Designing a nanobody against a staphylococcal DUF3168 protein

An arginine near the N terminus was the most distinctive residue of the site on this target, a DUF3168 domain-containing protein from Staphylococcus. The starting nanobody surrounded it with framework and CDR3 side chains, while its loops also reached a neighboring helix and a short strand. All structures and outcomes here were computed rather than measured, so read every effect on binding as a prediction.

Target sequence: MSRHPLVRMYQLINSNDELVQLIKSKQKTKTDELPIFTFKIPETYQKTEYAPFIRLTVINLGNAVYRDNDSDHYLFSFAVETFAKSISEAYEISQKIISIFKTIDSKCFAQDLSEDEEFSLYNNMLSFRVLLNGKEQ

Starting nanobody: QVQLVESGGGLVQAGGSLRLSCAASRSTFSFFLMGWYRQAPGKQRELVADIFREGIAFYADSVKGRFTIARDNAKNTAYLQMNSLKPEDTAVYYCNALSQRRKGAELWGQGTQVTVSS

Predicted structure:
Amino acid sequence: MSRHPLVRMYQLINSNDELVQLIKSKQKTKTDELPIFTFKIPETYQKTEYAPFIRLTVINLGNAVYRDNDSDHYLFSFAVETFAKSISEAYEISQKIISIFKTIDSKCFAQDLSEDEEFSLYNNMLSFRVLLNGKEQ
Amino acid sequence: QVQLVESGGGLVQAGGSLRLSCAASRSTFSFFLMGWYRQAPGKQRELVADIFREGIAFYADSVKGRFTIARDNAKNTAYLQMNSLKPEDTAVYYCNALSQRRKGAELWGQGTQVTVSS
Repeated sequence: MSRHPLVRMYQLINSNDELVQLIKSKQKTKTDELPIFTFKIPETYQKTEYAPFIRLTVINLGNAVYRDNDSDHYLFSFAVETFAKSISEAYEISQKIISIFKTIDSKCFAQDLSEDEEFSLYNNMLSFRVLLNGKEQ
Repeated sequence: QVQLVESGGGLVQAGGSLRLSCAASRSTFSFFLMGWYRQAPGKQRELVADIFREGIAFYADSVKGRFTIARDNAKNTAYLQMNSLKPEDTAVYYCNALSQRRKGAELWGQGTQVTVSS
């Protein structure tokens, strides 16, 4: 069994120096940990003062799409949401995220902007698709 | 320096149960993912179960329905309840954790022996 593929996606963005520096440049309160979450954002983080923060979620982990001699290949779709104080900040961070996932041939196939009125935050949701080899998970 | 400390291993008869614990030496350390790997003599280390901070867990097919992973985020502690143990579950079980800190990416415990006699 390999780790869930969302772990690799998390590690790619959490370890990228340019993204880390970009996020830190926008934070009012500096911390040792980046505000990058999987599945759920803790309630203690759902405040404008902690923006920008990022959430990764699963859209779909499909069955094998083809098999070569030694493994199945799977289509994995996931979302990366950037919550930010402004549309321009959300887009700037999103463009860096898109470039990071290009390095593993993960194409962004949708962007969906919305506003969270309660917290006065913008959410730019990026949808990605990547072909995974079962041996590489 | 943060270390993972496993406990709860031992010798048990087939069909029995054990509960493994894994705690960070500093309780304020945050982990995005915690879990267990196991390694039998002469075999490759394999993932048994892991659990995201949000409580979503994944299991190897060989342990589904028998093992349950849980975590206490306030204590940075993970637990593996192992029921209906089989001789093929005999291995050294290693705790693993992925840090949310950029520089402290992955930690391993020393391992705890689990032996299941027939």

Numbering runs sequentially along each chain, without an antibody scheme. Each variant was made from the best design so far, called the reference, and compared with it. Substitutions were always in the nanobody.

1. K103R replaced a CDR3 lysine that had no lasting contact with the target. The variant ranked far lower and was dropped. It could not be placed on the target with confidence, so the contacts offered no explanation.

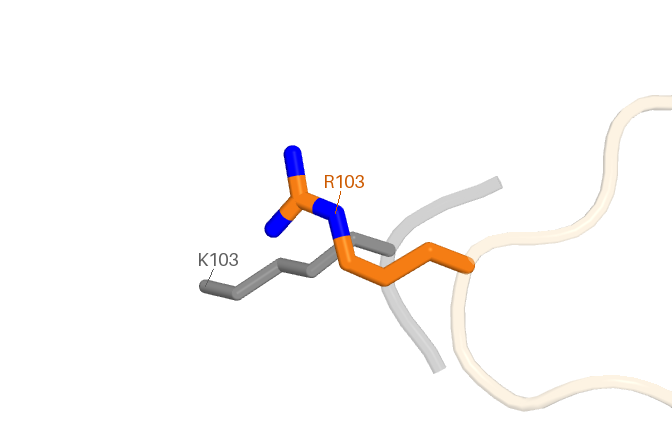
K103R, with no target residue close enough to draw; close-ups show the old side chain in gray, the new one in orange and target residues in blue. Here and below, any dashes link polar atoms that lie close in one sampled model; the text follows the consensus of the predictions, so the two can differ.

2. S30G removed a CDR1 side chain that only grazed target E33. This variant ranked higher and became the reference. G30 made no steady contact, but binder R53 gained a hydrogen bond to the backbone of target I36, and binder Q100 switched its bond from that backbone to target E33. Glycine's flexibility may have let the loops settle differently.

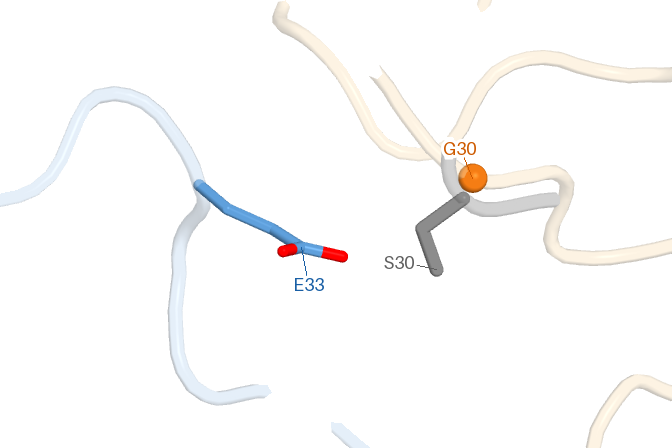
S30G beside target E33.

3. I56V+Q100S shortened two side chains. In CDR2, I56 had packed on target F39; in CDR3, Q100 had hydrogen-bonded to target E33 and, through its backbone, to target N14. The pair was superior by the score and was carried forward. V56 still met F39, while S100 kept the N14 bond and rested against E33. Smaller residues may have fitted more easily, but neither substitution could be credited alone.

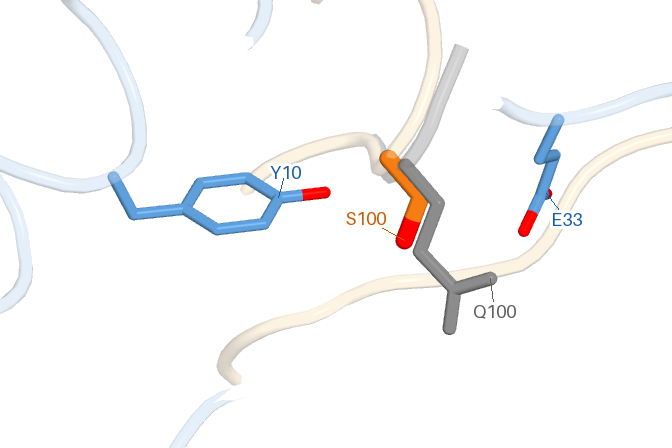
Q100S with target Y10 and E33.

4. E54H+S100H introduced two histidines. E54, in CDR2, had hydrogen-bonded to the side chain and backbone of target T38 and packed on T38 and K40; S100 had contacted target N14 and E33. The result ranked far worse, and the reference stood. No reliable binding arrangement emerged. Lost hydrogen bonds or crowding by the rings were possible causes.

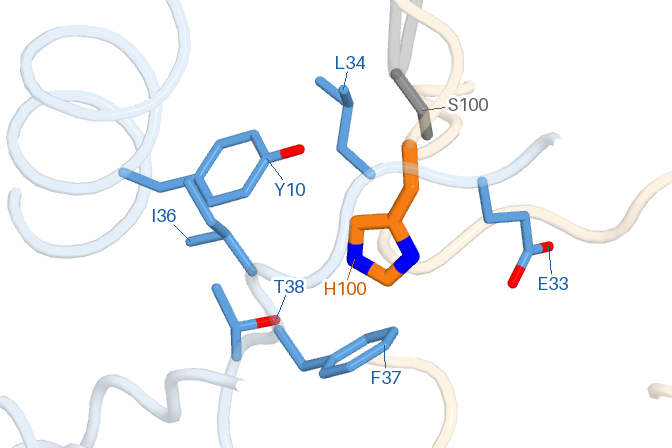
S100H among target Y10, E33, L34, I36, F37 and T38.

5. F32Y+N96T altered a CDR1 ring lying on target V7, Y10 and Q11, and a CDR3 asparagine hydrogen-bonded to the arginine, target R3. By the score, the combination was far inferior. Y32 hydrogen-bonded to Q11 and kept Y10 but left V7, while T96 hardly reached R3. Either the lost nonpolar packing or the lost bond to R3 could have been responsible.

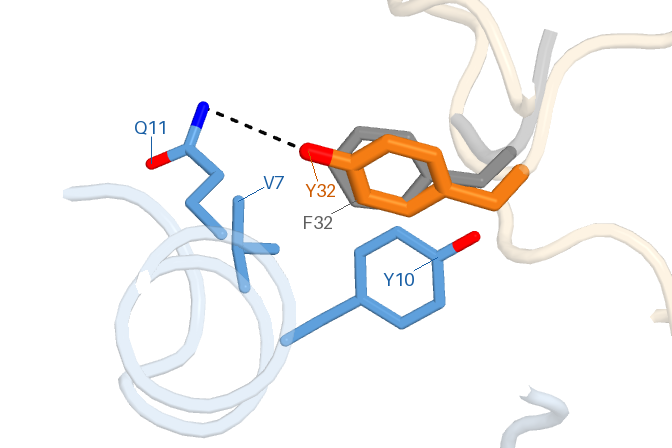
F32Y against target V7, Y10 and Q11.

6. E106D shortened the CDR3 acid that formed a salt bridge with target R3. The ranking was essentially unchanged, and E106 stayed. D106 made the same bridge, suggesting that either side-chain length could bring the charge within reach.

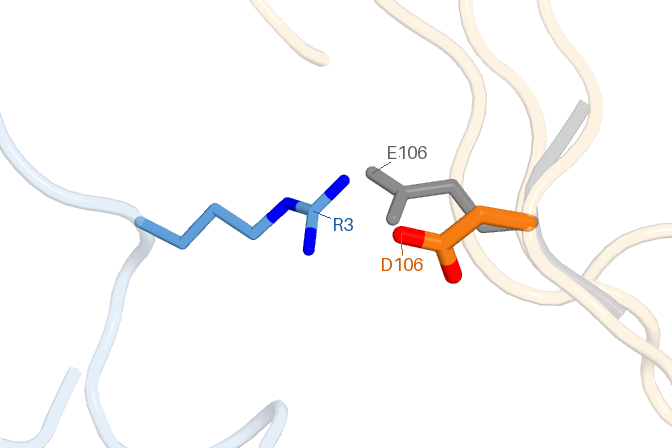
E106D next to target R3.

7. R102S replaced a CDR3 arginine that had formed a salt bridge with target D17 and packed on target V20. The variant ranked better and took over as the reference. S102 hydrogen-bonded to the backbone of target N14, and binder K103 now packed on target S15 and paired with D17. The small serine probably let the loop approach the end of the helix, with lysine supplying the positive charge.

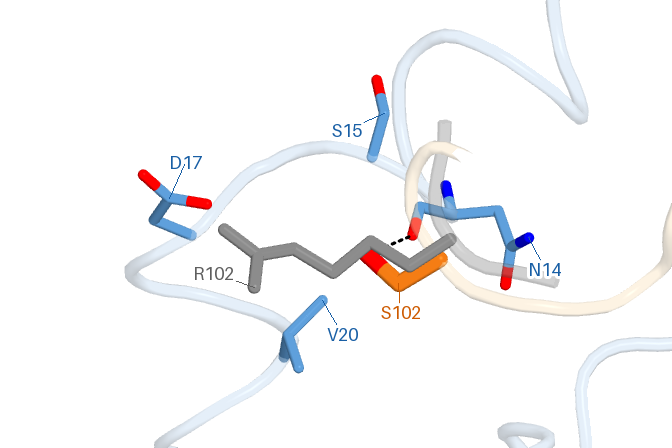
R102S with target N14, S15, D17 and V20.

8. L98I+S100L changed two CDR3 residues: L98 had packed on target R3, and S100 had contacted target N14 and E33. Together they ranked lower and were discarded. I98 only brushed target R3, V7 and Q11. L100 stayed on E33 but traded the N14 bond for a backbone bond with target L34, and binder F32 lost target Q11. New contacts along the shifted loop apparently did not make up for these losses.

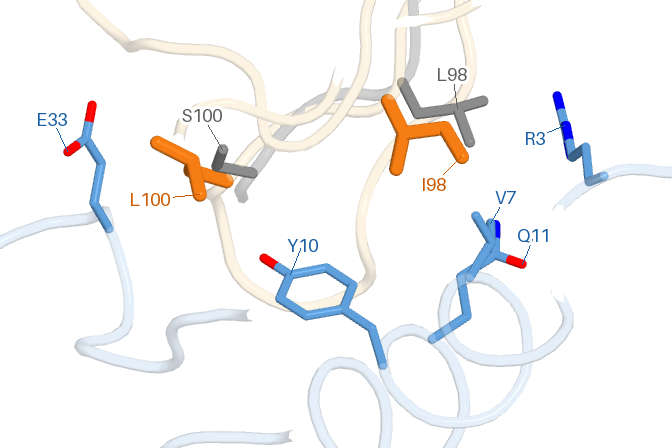
S100L and L98I with target R3, V7, Y10, Q11 and E33.

9. F32T put a small polar residue in place of the ring on target V7, Y10 and Q11. It was inferior by the score. T32 packed on and hydrogen-bonded to Y10 but lost the other two, and binder L98 moved from target R3 toward Y10 and Q11. Threonine seemed too small to cover the helix face, and the shift of L98 may have disturbed CDR3.

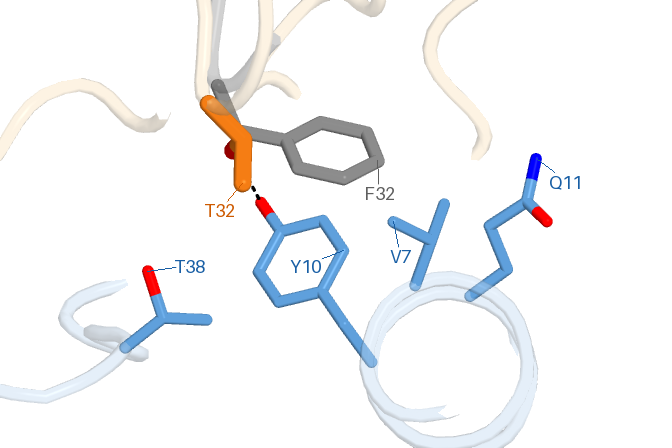
F32T with target V7, Y10, Q11 and T38.

10. F58M+R101N replaced a CDR2 ring packed on target H4 and F39, and a CDR3 arginine with a salt bridge to target D32 and a backbone bond to target N14. This pair ranked worse than the reference. M58 retained only H4, and N101 kept the N14 bond but merely touched D32. Binder S102 lost its bond to N14, and K103 left target S15 and D17. The cost could have come from either loop.

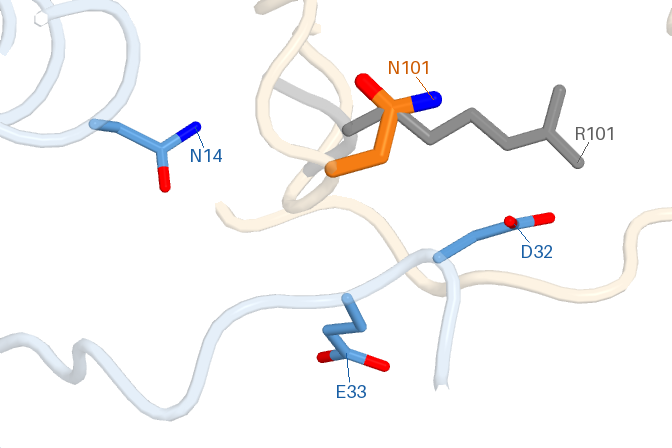
R101N near target N14, D32 and E33.

11. F32W enlarged the ring that lay on target V7, Y10 and Q11. The variant ranked far lower. W32 touched the same residues, but binder F52 lost target H4, S100 lost its bond to target N14, and R101 lost its bridge to target D32. The larger ring probably displaced the neighboring loops, which showed why a residue's own contacts cannot tell the whole story.

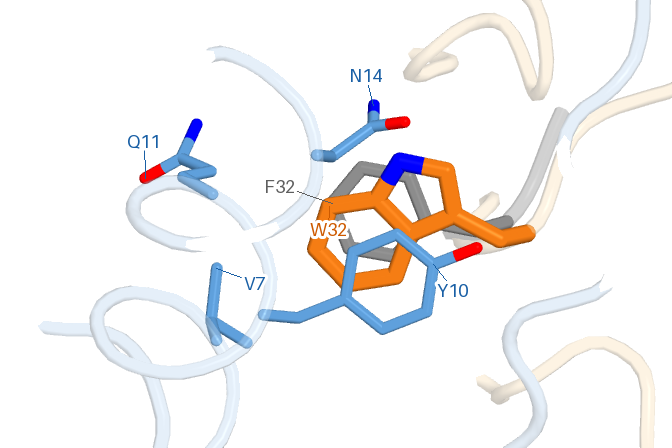
F32W against target V7, Y10, Q11 and N14.

12. F29L+F52L exchanged two phenylalanines for leucines. In CDR1, F29 had only skimmed target E33, whereas F52 in CDR2 had nestled among target H4, V7, T38 and F39. The design was far inferior by the score. L29 still skimmed E33, but L52 held only F39, which binder F58 no longer reached. Lost packing at position 52 was the likelier cause, although F29L may have contributed.

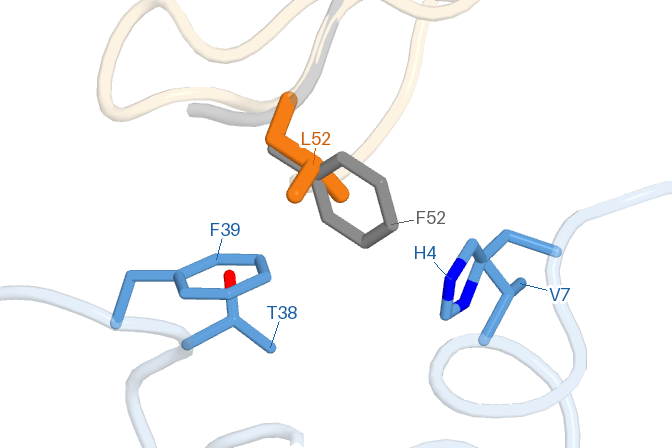
F52L among target H4, V7, T38 and F39.

13. E54D shortened the acid that hydrogen-bonded to target T38 and lay against target K40. It ranked worse. D54 packed on target F39 and K40 without the T38 bonds, and binder F52, R53 and F58 each lost a contact. Charge alone was insufficient here; glutamate's reach appeared to hold CDR2 against the strand.

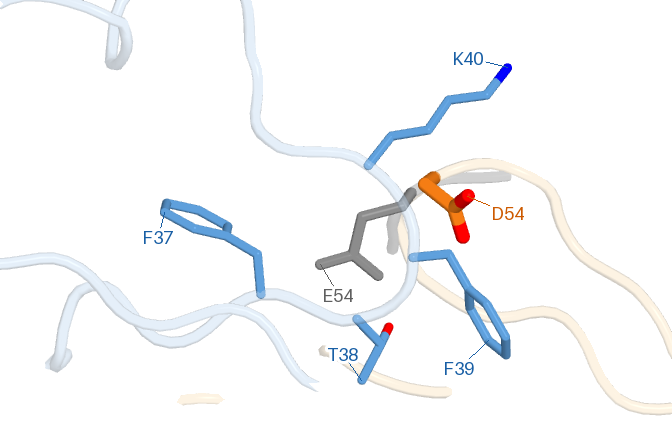
E54D with target F37, T38, F39 and K40.

14. R101D reversed the charge of the residue bridging to target D32 and bonded to target N14. The variant ranked about level with the reference, which was retained. D101 kept the backbone bond to N14 but lost the bridge, and binder S102 and K103 lost the same contacts as in variant 10. Those contacts therefore seemed dispensable, pointing to F58M as the earlier liability without proving it.

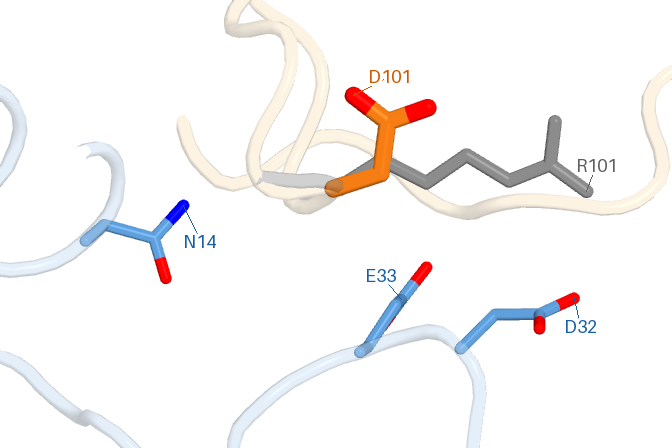
R101D near target N14, D32 and E33.

15. R53K changed the CDR2 residue hydrogen-bonded to the backbone of target I36. By the score there was no real difference, so R53 remained. K53 preserved the bond and added packing on target F37. Either long, basic side chain could apparently serve as the donor.

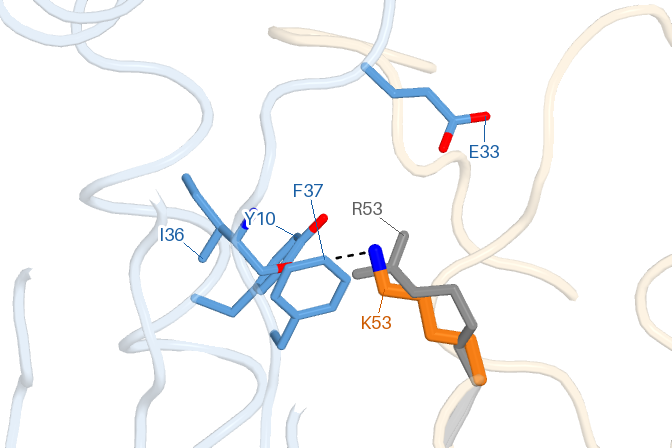
R53K with target Y10, E33, I36 and F37.

16. F52M replaced only the ring seated among target H4, V7, T38 and F39. This variant ranked far worse. M52 kept T38 and F39 and reached target L6, but lost H4 and V7. As with leucine, an aliphatic side chain seemed unable to span helix and strand as the flat ring had.

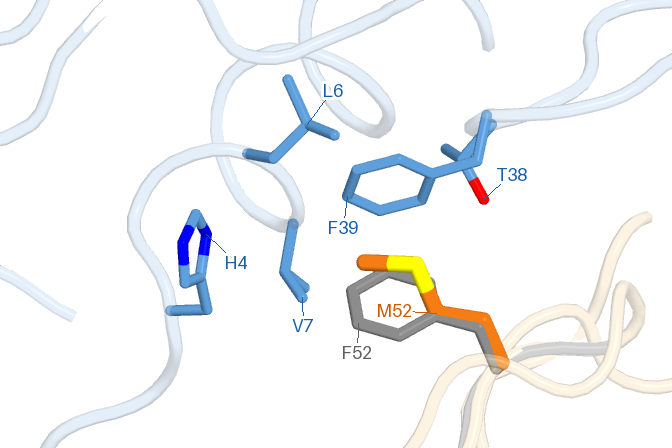
F52M among target H4, L6, V7, T38 and F39.

17. E54H, this time alone, removed the glutamate that engaged target T38 and K40. It ranked lower. H54 touched only K40, while binder R53 lost target I36 and F58 lost target F39. As with aspartate, losing the T38 bonds probably loosened CDR2. The larger drop in variant 4 hinted that S100H had added harm, though the reference had differed.

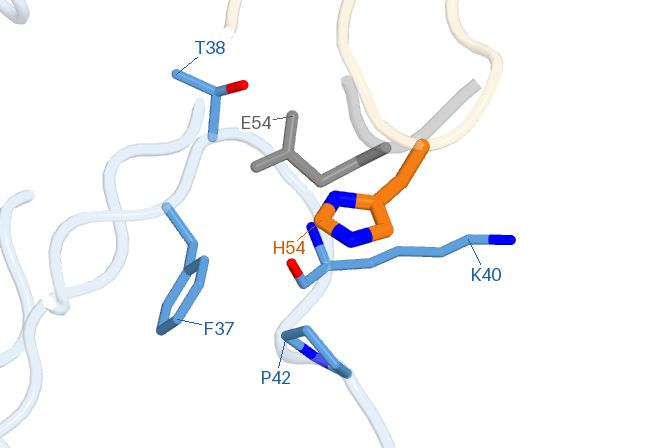
E54H with target F37, T38, K40 and P42.

The best design overall was variant 7, carrying S30G+I56V+Q100S+R102S. It ranked far higher than the starting nanobody, and its interface was predicted with confidence.

Final nanobody: QVQLVESGGGLVQAGGSLRLSCAASRSTFGFFLMGWYRQAPGKQRELVADIFREGVAFYADSVKGRFTIARDNAKNTAYLQMNSLKPEDTAVYYCNALSSRSKGAELWGQGTQVTVSS

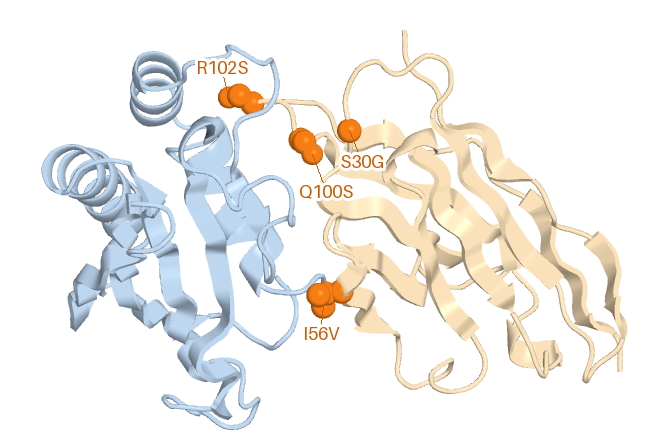
The whole final complex, with the target in pale blue, the nanobody in pale orange and side chains that differ from the start as orange spheres.

The predictions favored a binder with phenylalanine at 32 on target V7, Y10 and Q11, phenylalanine at 52 among target H4, V7, T38 and F39, and glutamate at 54 to hydrogen-bond with target T38. Target R3 was held by hydrogen bonds from binder Y37 and N96, packing from L33, L47 and L98, and an acid of either length at 106. Small residues suited binder positions 30 and 102, as did valine at 56 together with serine at 100. Position 53 accepted either arginine or lysine, and 101 tolerated charge reversal.

The predictions disfavored resizing the ring at 32, replacing the ring at 52 with an aliphatic chain, giving up glutamate at 54, and putting arginine at 103. Bulky residues at 100 and substitutions at 58, 96 and 98 also looked risky, although each had been tried only alongside another change.